Engineer: Which surface of the target, pyruvate synthase, does this 80-residue minibinder cover?

Analyst: It lies across a glycine-rich loop, the helix that follows it, and neighbouring stretches that mix hydrophobic and charged side chains. All structures here are computed, as is the direction of each change in binding, with no measurement to confirm them.

Engineer: The target sequence is: MYEIRIHSRGGQGGVTAAKLLALAAFRDGKHATACPFYGAERRGAPVVSFVRIDDEPIKVYSQIHEPDLVIVLDTSIMDVVDVLDGLKADGTVLLNSAHPVAGCNGTCRHVDLTGIALAQNLVIAGSPILNTPVLGALAKMGVVTLPSAEQAIREMFSDERNVKAARAAYEELKI

The starting binder is: SLEEIEEALREFAEKYGLDPELLVEFARLYFEYENVEPFSEEQLEIREELKEIAKKLGIEYPNLIEYYYEEFLRFMAERQ

Here is the predicted structure of the unmutated complex.
């Protein structure tokens, strides 16, 4: 069981990124769940989404307290939430940031997903759309294959800029 | 109530320049989508219907969920 916790603000793409990741894992021949976060108005408040990926059927839908991977789509959340809470000792972190973040050495990866979305003009109501470029970063990390990430994106989005954003994140993220 | 939620959805749709009956149809179908087994044939068929409604609304399906759902919750809070 590989367990993923995604920290975002409402409207930044965290919920749909979780669903896209689960679909990509399903296209890789895995079992996956994305825990829904519906009905809670956030006004840009921190939001959490959970993804589970396994070779066996998944029957657990509870919160993830000890994730293998933490994804932070907005680093300002780190000022008010302990995003590393319960992260496994060998766990990893993916940050939406152009720069390394202090206090997150060795286990943290960063990529400027916002800059990638803006370069592709992937914006809704002034907010960059992060749900597709983050899949490219996850493919680089080996969470899903790049072909399955691209397939999942094409199943859900008609605009090819979304696949281009994922590929850009895949190329830009350094492991 | 369901009737109050759907009337609020129509008012929201008009405020944001969306077709009111398409948005109500989307919301009804999305509720069904969330109540079926993930990745089942039934869920995938409902997803394709949701995508067609979103296309008629002029919005990519994932963006309709991510952006407008939270705007609707804010709209509901201010409606009183």

Each round edits the incumbent, the best design so far, and is compared with it. What happens with Pro62→Lys and Glu70→Asp, both in the binder's fourth helix?

Analyst: Predicted affinity is far lower. Pro62 originally rests against target Met156 and Phe157, while Glu70 hydrogen-bonds to the backbone of target Gly11. The edited binder cannot be placed reliably. Charge on a hydrophobic patch or a shortened acid could be responsible, but the pair cannot be separated.

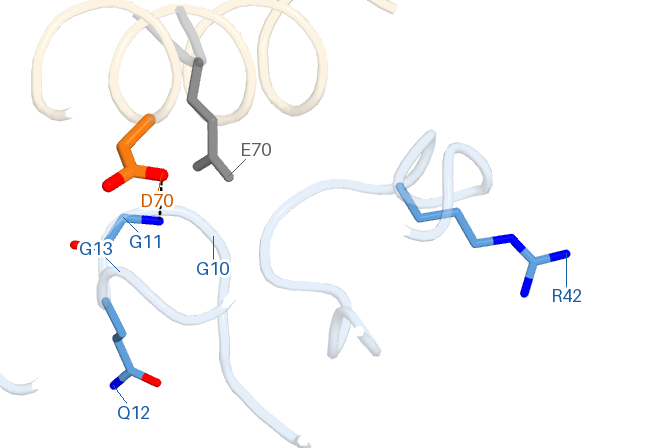
Glu70→Asp near target Gly10, Gly11 and Gln12, with the old side chain gray, the new one orange and target residues blue. The close-ups each come from a single predicted structure, whose polar contacts are dashed; only those that persist from model to model count as bonds in the text.

Engineer: What about Arg74→Asn, further along that helix?

Analyst: The predicted effect is neutral, so the starting design stays. Arg74 sits near the like charge of target Arg43, and asparagine packs against that residue instead. Removing the repulsion is apparently not enough.

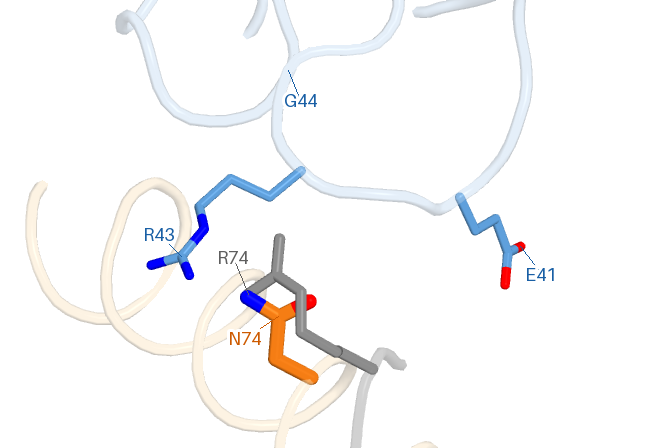
Arg74→Asn beside target Glu41, Arg43 and Gly44.

Engineer: And Ala77→Asp, near the helix's end?

Analyst: The modelled interaction is about as strong as before, and the edit is dropped. Alanine makes no lasting contact, whereas aspartate forms a salt bridge with target Arg42. Such peripheral charge pairs often add little, because water competes for them.

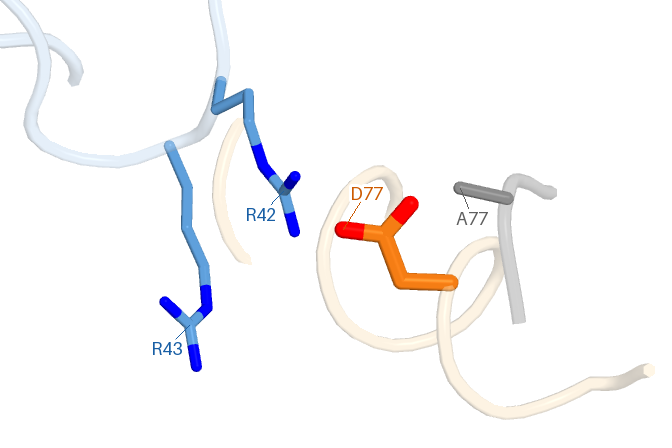
Ala77→Asp with target Arg42 and Arg43.

Engineer: How does Glu66→Met fare, in the same helix?

Analyst: It is expected to hurt. Glu66 hydrogen-bonds to the backbone of target Gly13, Val15 and Thr16, and to the Thr16 side chain. Methionine merely packs against Gly13. Backbone amides at the start of a helix suit a carboxylate, which probably explains the loss.

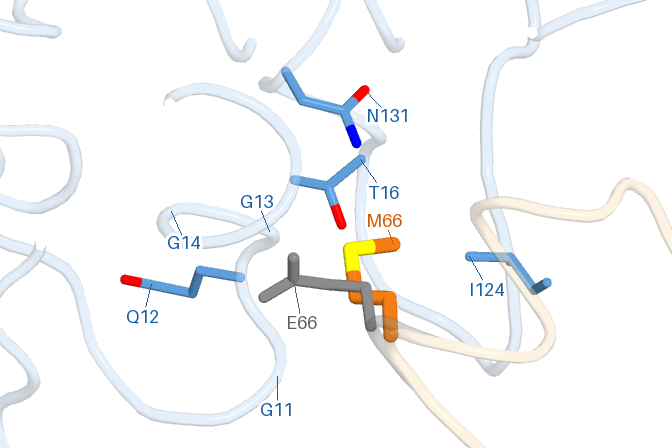
Glu66→Met among target Gly11, Gly13 and Thr16.

Engineer: What does Arg47→Glu do in the third helix?

Analyst: The modelled interaction gets weaker. Although near target Arg27, binder Arg47 forms a salt bridge with target Glu155 and packs against Met156. Glutamate loses the bridge and only grazes Met156, and the binder shifts. Pairing with Glu155 seems to matter more than avoiding Arg27.

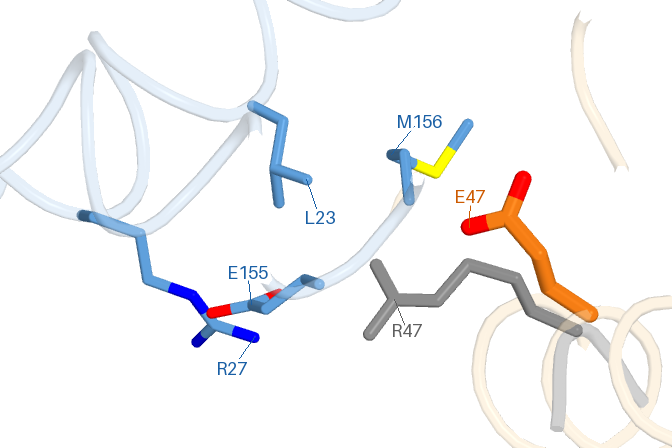
Arg47→Glu with target Arg27, Glu155 and Met156.

Engineer: Suppose Pro38→Gln, in a loop, comes with Ala77→Arg?

Analyst: Predicted affinity is higher, and this becomes the incumbent. Neither old residue has a steady contact. Gln38 brushes the target strand from Ala32 to Ala34, while Arg77 packs against target Glu41 and hydrogen-bonds to its backbone. Either edit could supply the gain.

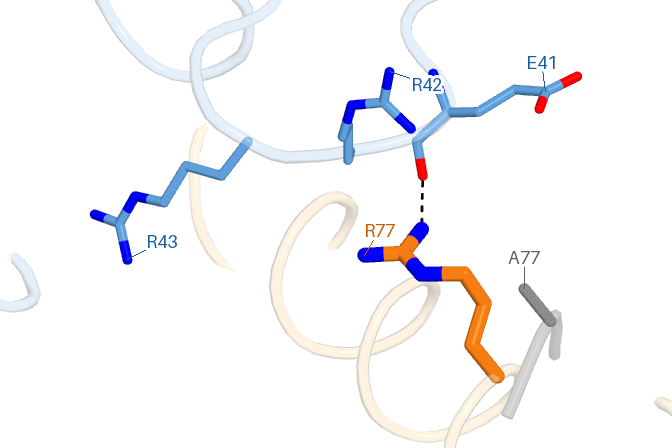
Ala77→Arg beside target Glu41, Arg42 and Arg43.

Engineer: Then what about Arg77→Lys?

Analyst: It is expected neither to help nor to hurt, so arginine stays. Lysine keeps the charge but loses the contacts with target Glu41, suggesting that those contacts alone do not explain the previous gain.

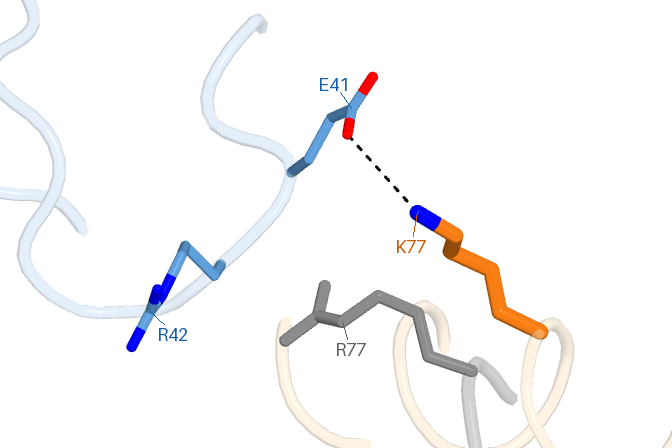
Arg77→Lys near target Glu41 and Arg42.

Engineer: And Glu60→Asp, in the loop before the fourth helix?

Analyst: The predicted effect is negative. Glu60 packs against target Phe157 and Ser158, hydrogen-bonding to Ser158 and the Asp159 backbone. Aspartate retains the Phe157 contact and Ser158 bonds but loses the Asp159 bond, probably through shorter reach. Binder Glu71 also loses its salt bridge with target Arg43.

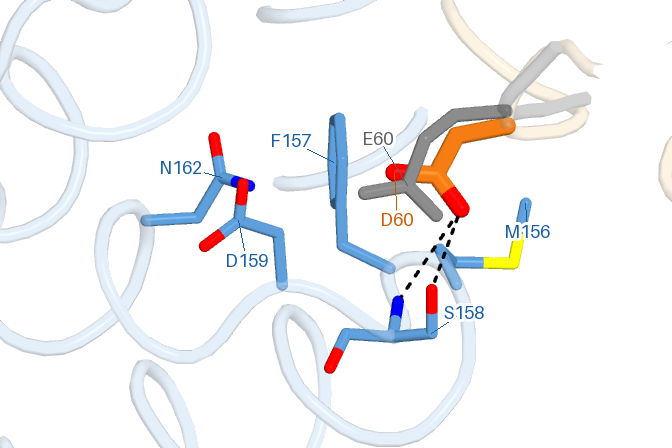
Glu60→Asp with target Phe157, Ser158 and Asp159.

Engineer: What comes of Tyr69→Gln, in the fourth helix?

Analyst: The modelled interaction gets stronger, and the edit is carried forward. Both side chains only skim target Tyr38, so the local contact does not explain it. Binder Ile65 and Glu66 gain packing against target Thr16, hinting that the smaller residue lets the helix settle.

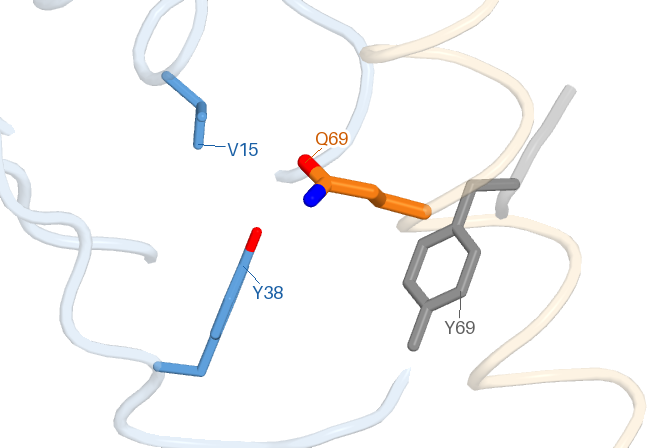
Tyr69→Gln near target Val15 and Tyr38.

Engineer: How about the loop edit Phe39→Ile with Tyr61→Met in the fourth helix?

Analyst: Together they are expected to hurt badly. Phe39 covers target Ala22, Leu23 and Phe26. Isoleucine loses Leu23, though it adds a backbone hydrogen bond to target Ala32. Met61 only grazes target Met156, where tyrosine packs, and binder Glu34 loses its salt bridge to target Lys19. Poorer hydrophobic coverage is plausible, but neither edit can be blamed alone.

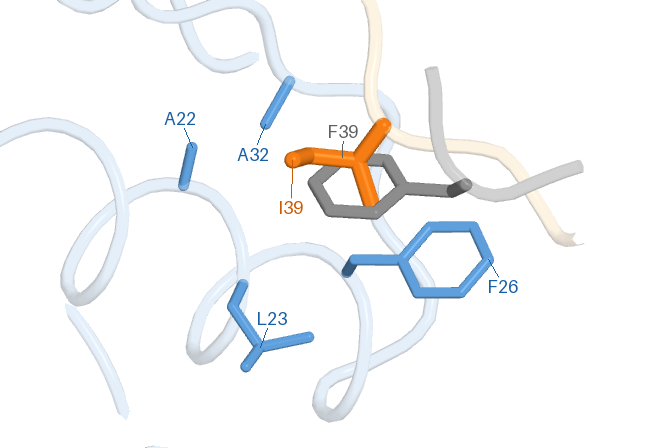
Phe39→Ile with target Ala22, Leu23, Phe26 and Ala32.

Engineer: And Phe39→Trp with Glu66→Arg?

Analyst: Predicted affinity is much lower, and no dependable binding arrangement emerges. Tryptophan may crowd the patch phenylalanine covers, and arginine is ill suited to the backbone amides that bond to glutamate. Their separate effects are unknown.

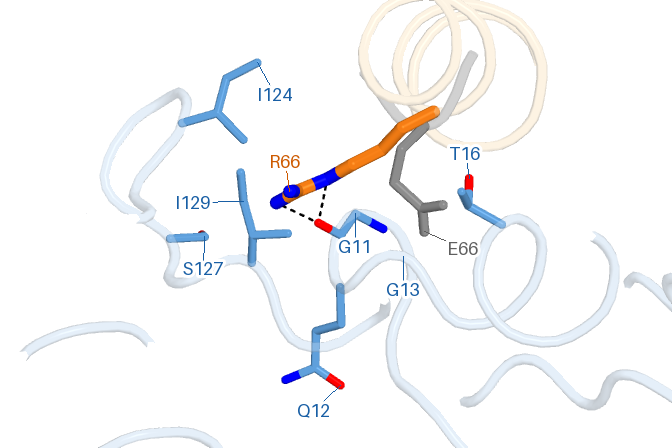
Glu66→Arg near target Gly11, Gln12, Gly13 and Thr16.

Engineer: What does Arg74→Tyr do?

Analyst: The predicted effect is positive, giving a new incumbent. Arginine by now scarcely reaches target Arg43. Tyrosine packs against both Arg42 and Arg43 and hydrogen-bonds to the Arg42 backbone. Binder Glu66 also gains a bond to the target's Gln12 backbone. Since asparagine changed little in an earlier incumbent, the ring's packing and hydrogen bond probably matter more than removing charge.

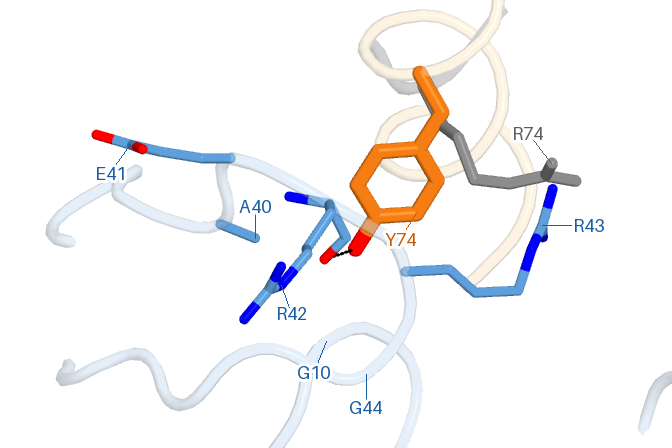
Arg74→Tyr beside target Glu41, Arg42 and Arg43.

Engineer: What about Glu37→Leu, in the loop after the second helix?

Analyst: Predicted affinity is essentially unchanged, and the edit is not kept. Neither side chain engages the target steadily.

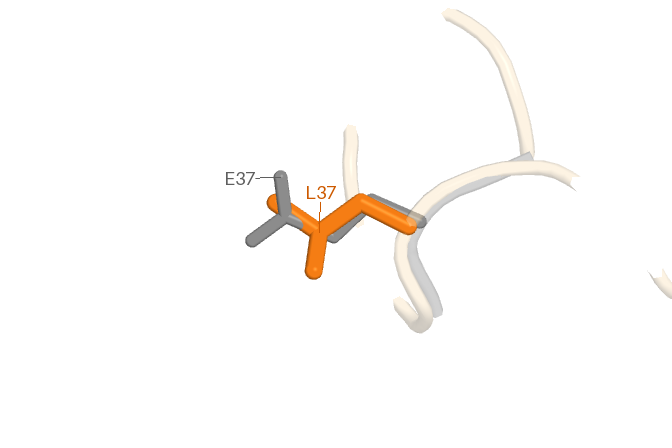
Glu37→Leu, with no target residue close enough to draw.

Engineer: And Ala27→Ile, within the second helix?

Analyst: The modelled interaction gets weaker. Neither residue has a lasting target contact, yet binder Glu66 loses its bond to the target's Gln12 backbone. Extra bulk might disturb the binder's own packing, but the contacts leave the cause open.

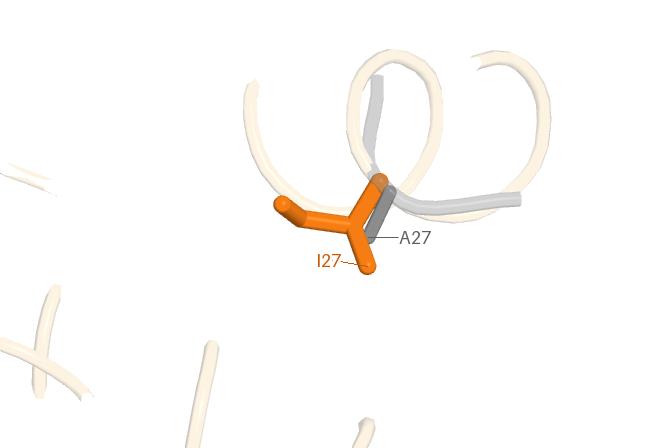
Ala27→Ile, with no target residue near enough to show.

Engineer: How do Glu48→Asp in the third helix and Glu71→Ile in the fourth fare?

Analyst: The pair is expected to hurt. Position 48 loses a faint contact with target Glu155, and position 71 its salt bridge with target Arg43. Binder Glu70 takes over that bridge, but Glu66 loses backbone bonds to target Gln12 and Gly13. That loosening may be the cost, whichever edit causes it.

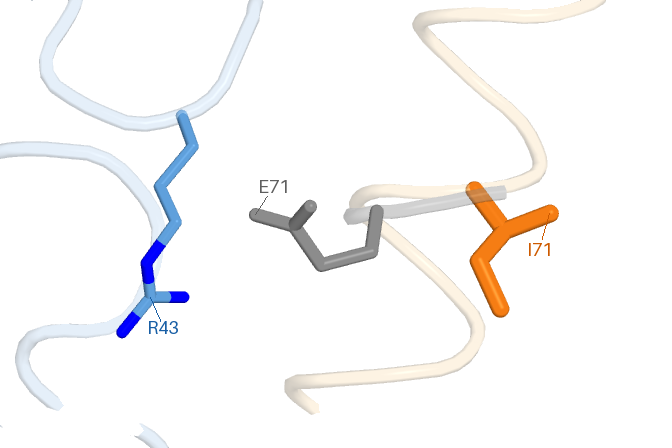
Glu71→Ile with target Arg43.

Engineer: What happens with Phe39→Gln alone?

Analyst: The predicted effect is strongly negative. Glutamine leaves target Ala22, Leu23 and Phe26, the binder shifts, and its Tyr30 and Glu34 both release target Lys19. New contacts elsewhere do not compensate. This single edit suggests that the hydrophobic ring anchors the binder.

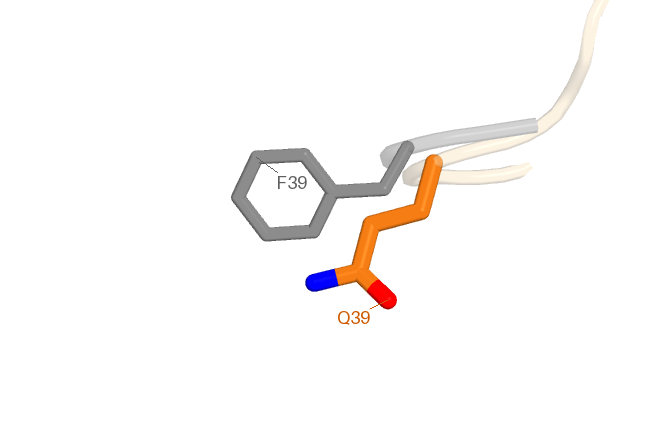
Phe39→Gln, with the old binder laid onto the new pose and no target residue close enough to draw.

Engineer: And Tyr30→Phe in the second helix, together with Glu37→Leu?

Analyst: The modelled interaction holds about level, so the incumbent stays. Phenylalanine lacks the hydroxyl that bonds to target Lys19, and Leu37 again makes no steady contact. As Glu37→Leu alone changes little, that hydrogen bond looks dispensable.

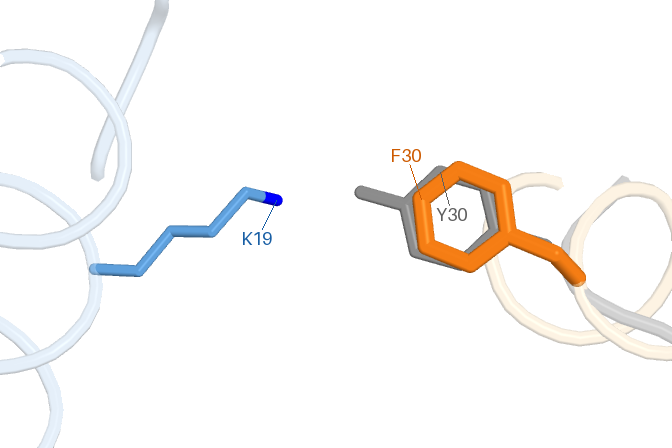
Tyr30→Phe beside target Lys19.

Engineer: Which design comes out best overall?

Analyst: The one carrying Pro38→Gln, Tyr69→Gln, Arg74→Tyr and Ala77→Arg. Its predicted affinity is far higher than the starting design's, and its interface is modelled with confidence.

Its sequence is: SLEEIEEALREFAEKYGLDPELLVEFARLYFEYENVEQFSEEQLEIREELKEIAKKLGIEYPNLIEYYQEEFLYFMRERQ

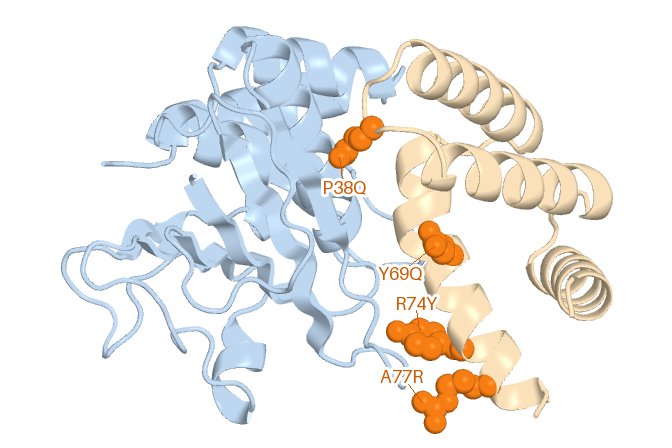
The final complex, with the target pale blue, the binder pale orange and side chains that differ from the start as orange spheres.

Engineer: So what does this target want from a binder?

Analyst: The predictions favor phenylalanine at binder position 39, over target Ala22, Leu23 and Phe26, and glutamate at 66, against the glycine-rich loop and Thr16. They also favor Arg47 paired with target Glu155, the reach of Glu60 toward target Ser158 and Asp159, and Tyr74 against target Arg42 and Arg43. Glutamine does better than tyrosine at 69, perhaps indirectly. Binder Tyr61, Pro62 and Glu71 look worth keeping, though they change only in paired edits.

The predictions argue against glutamine at 39, methionine at 66, an acid at 47, a shorter acid at 60 and isoleucine at 27. A new peripheral salt bridge is not necessarily expected to help.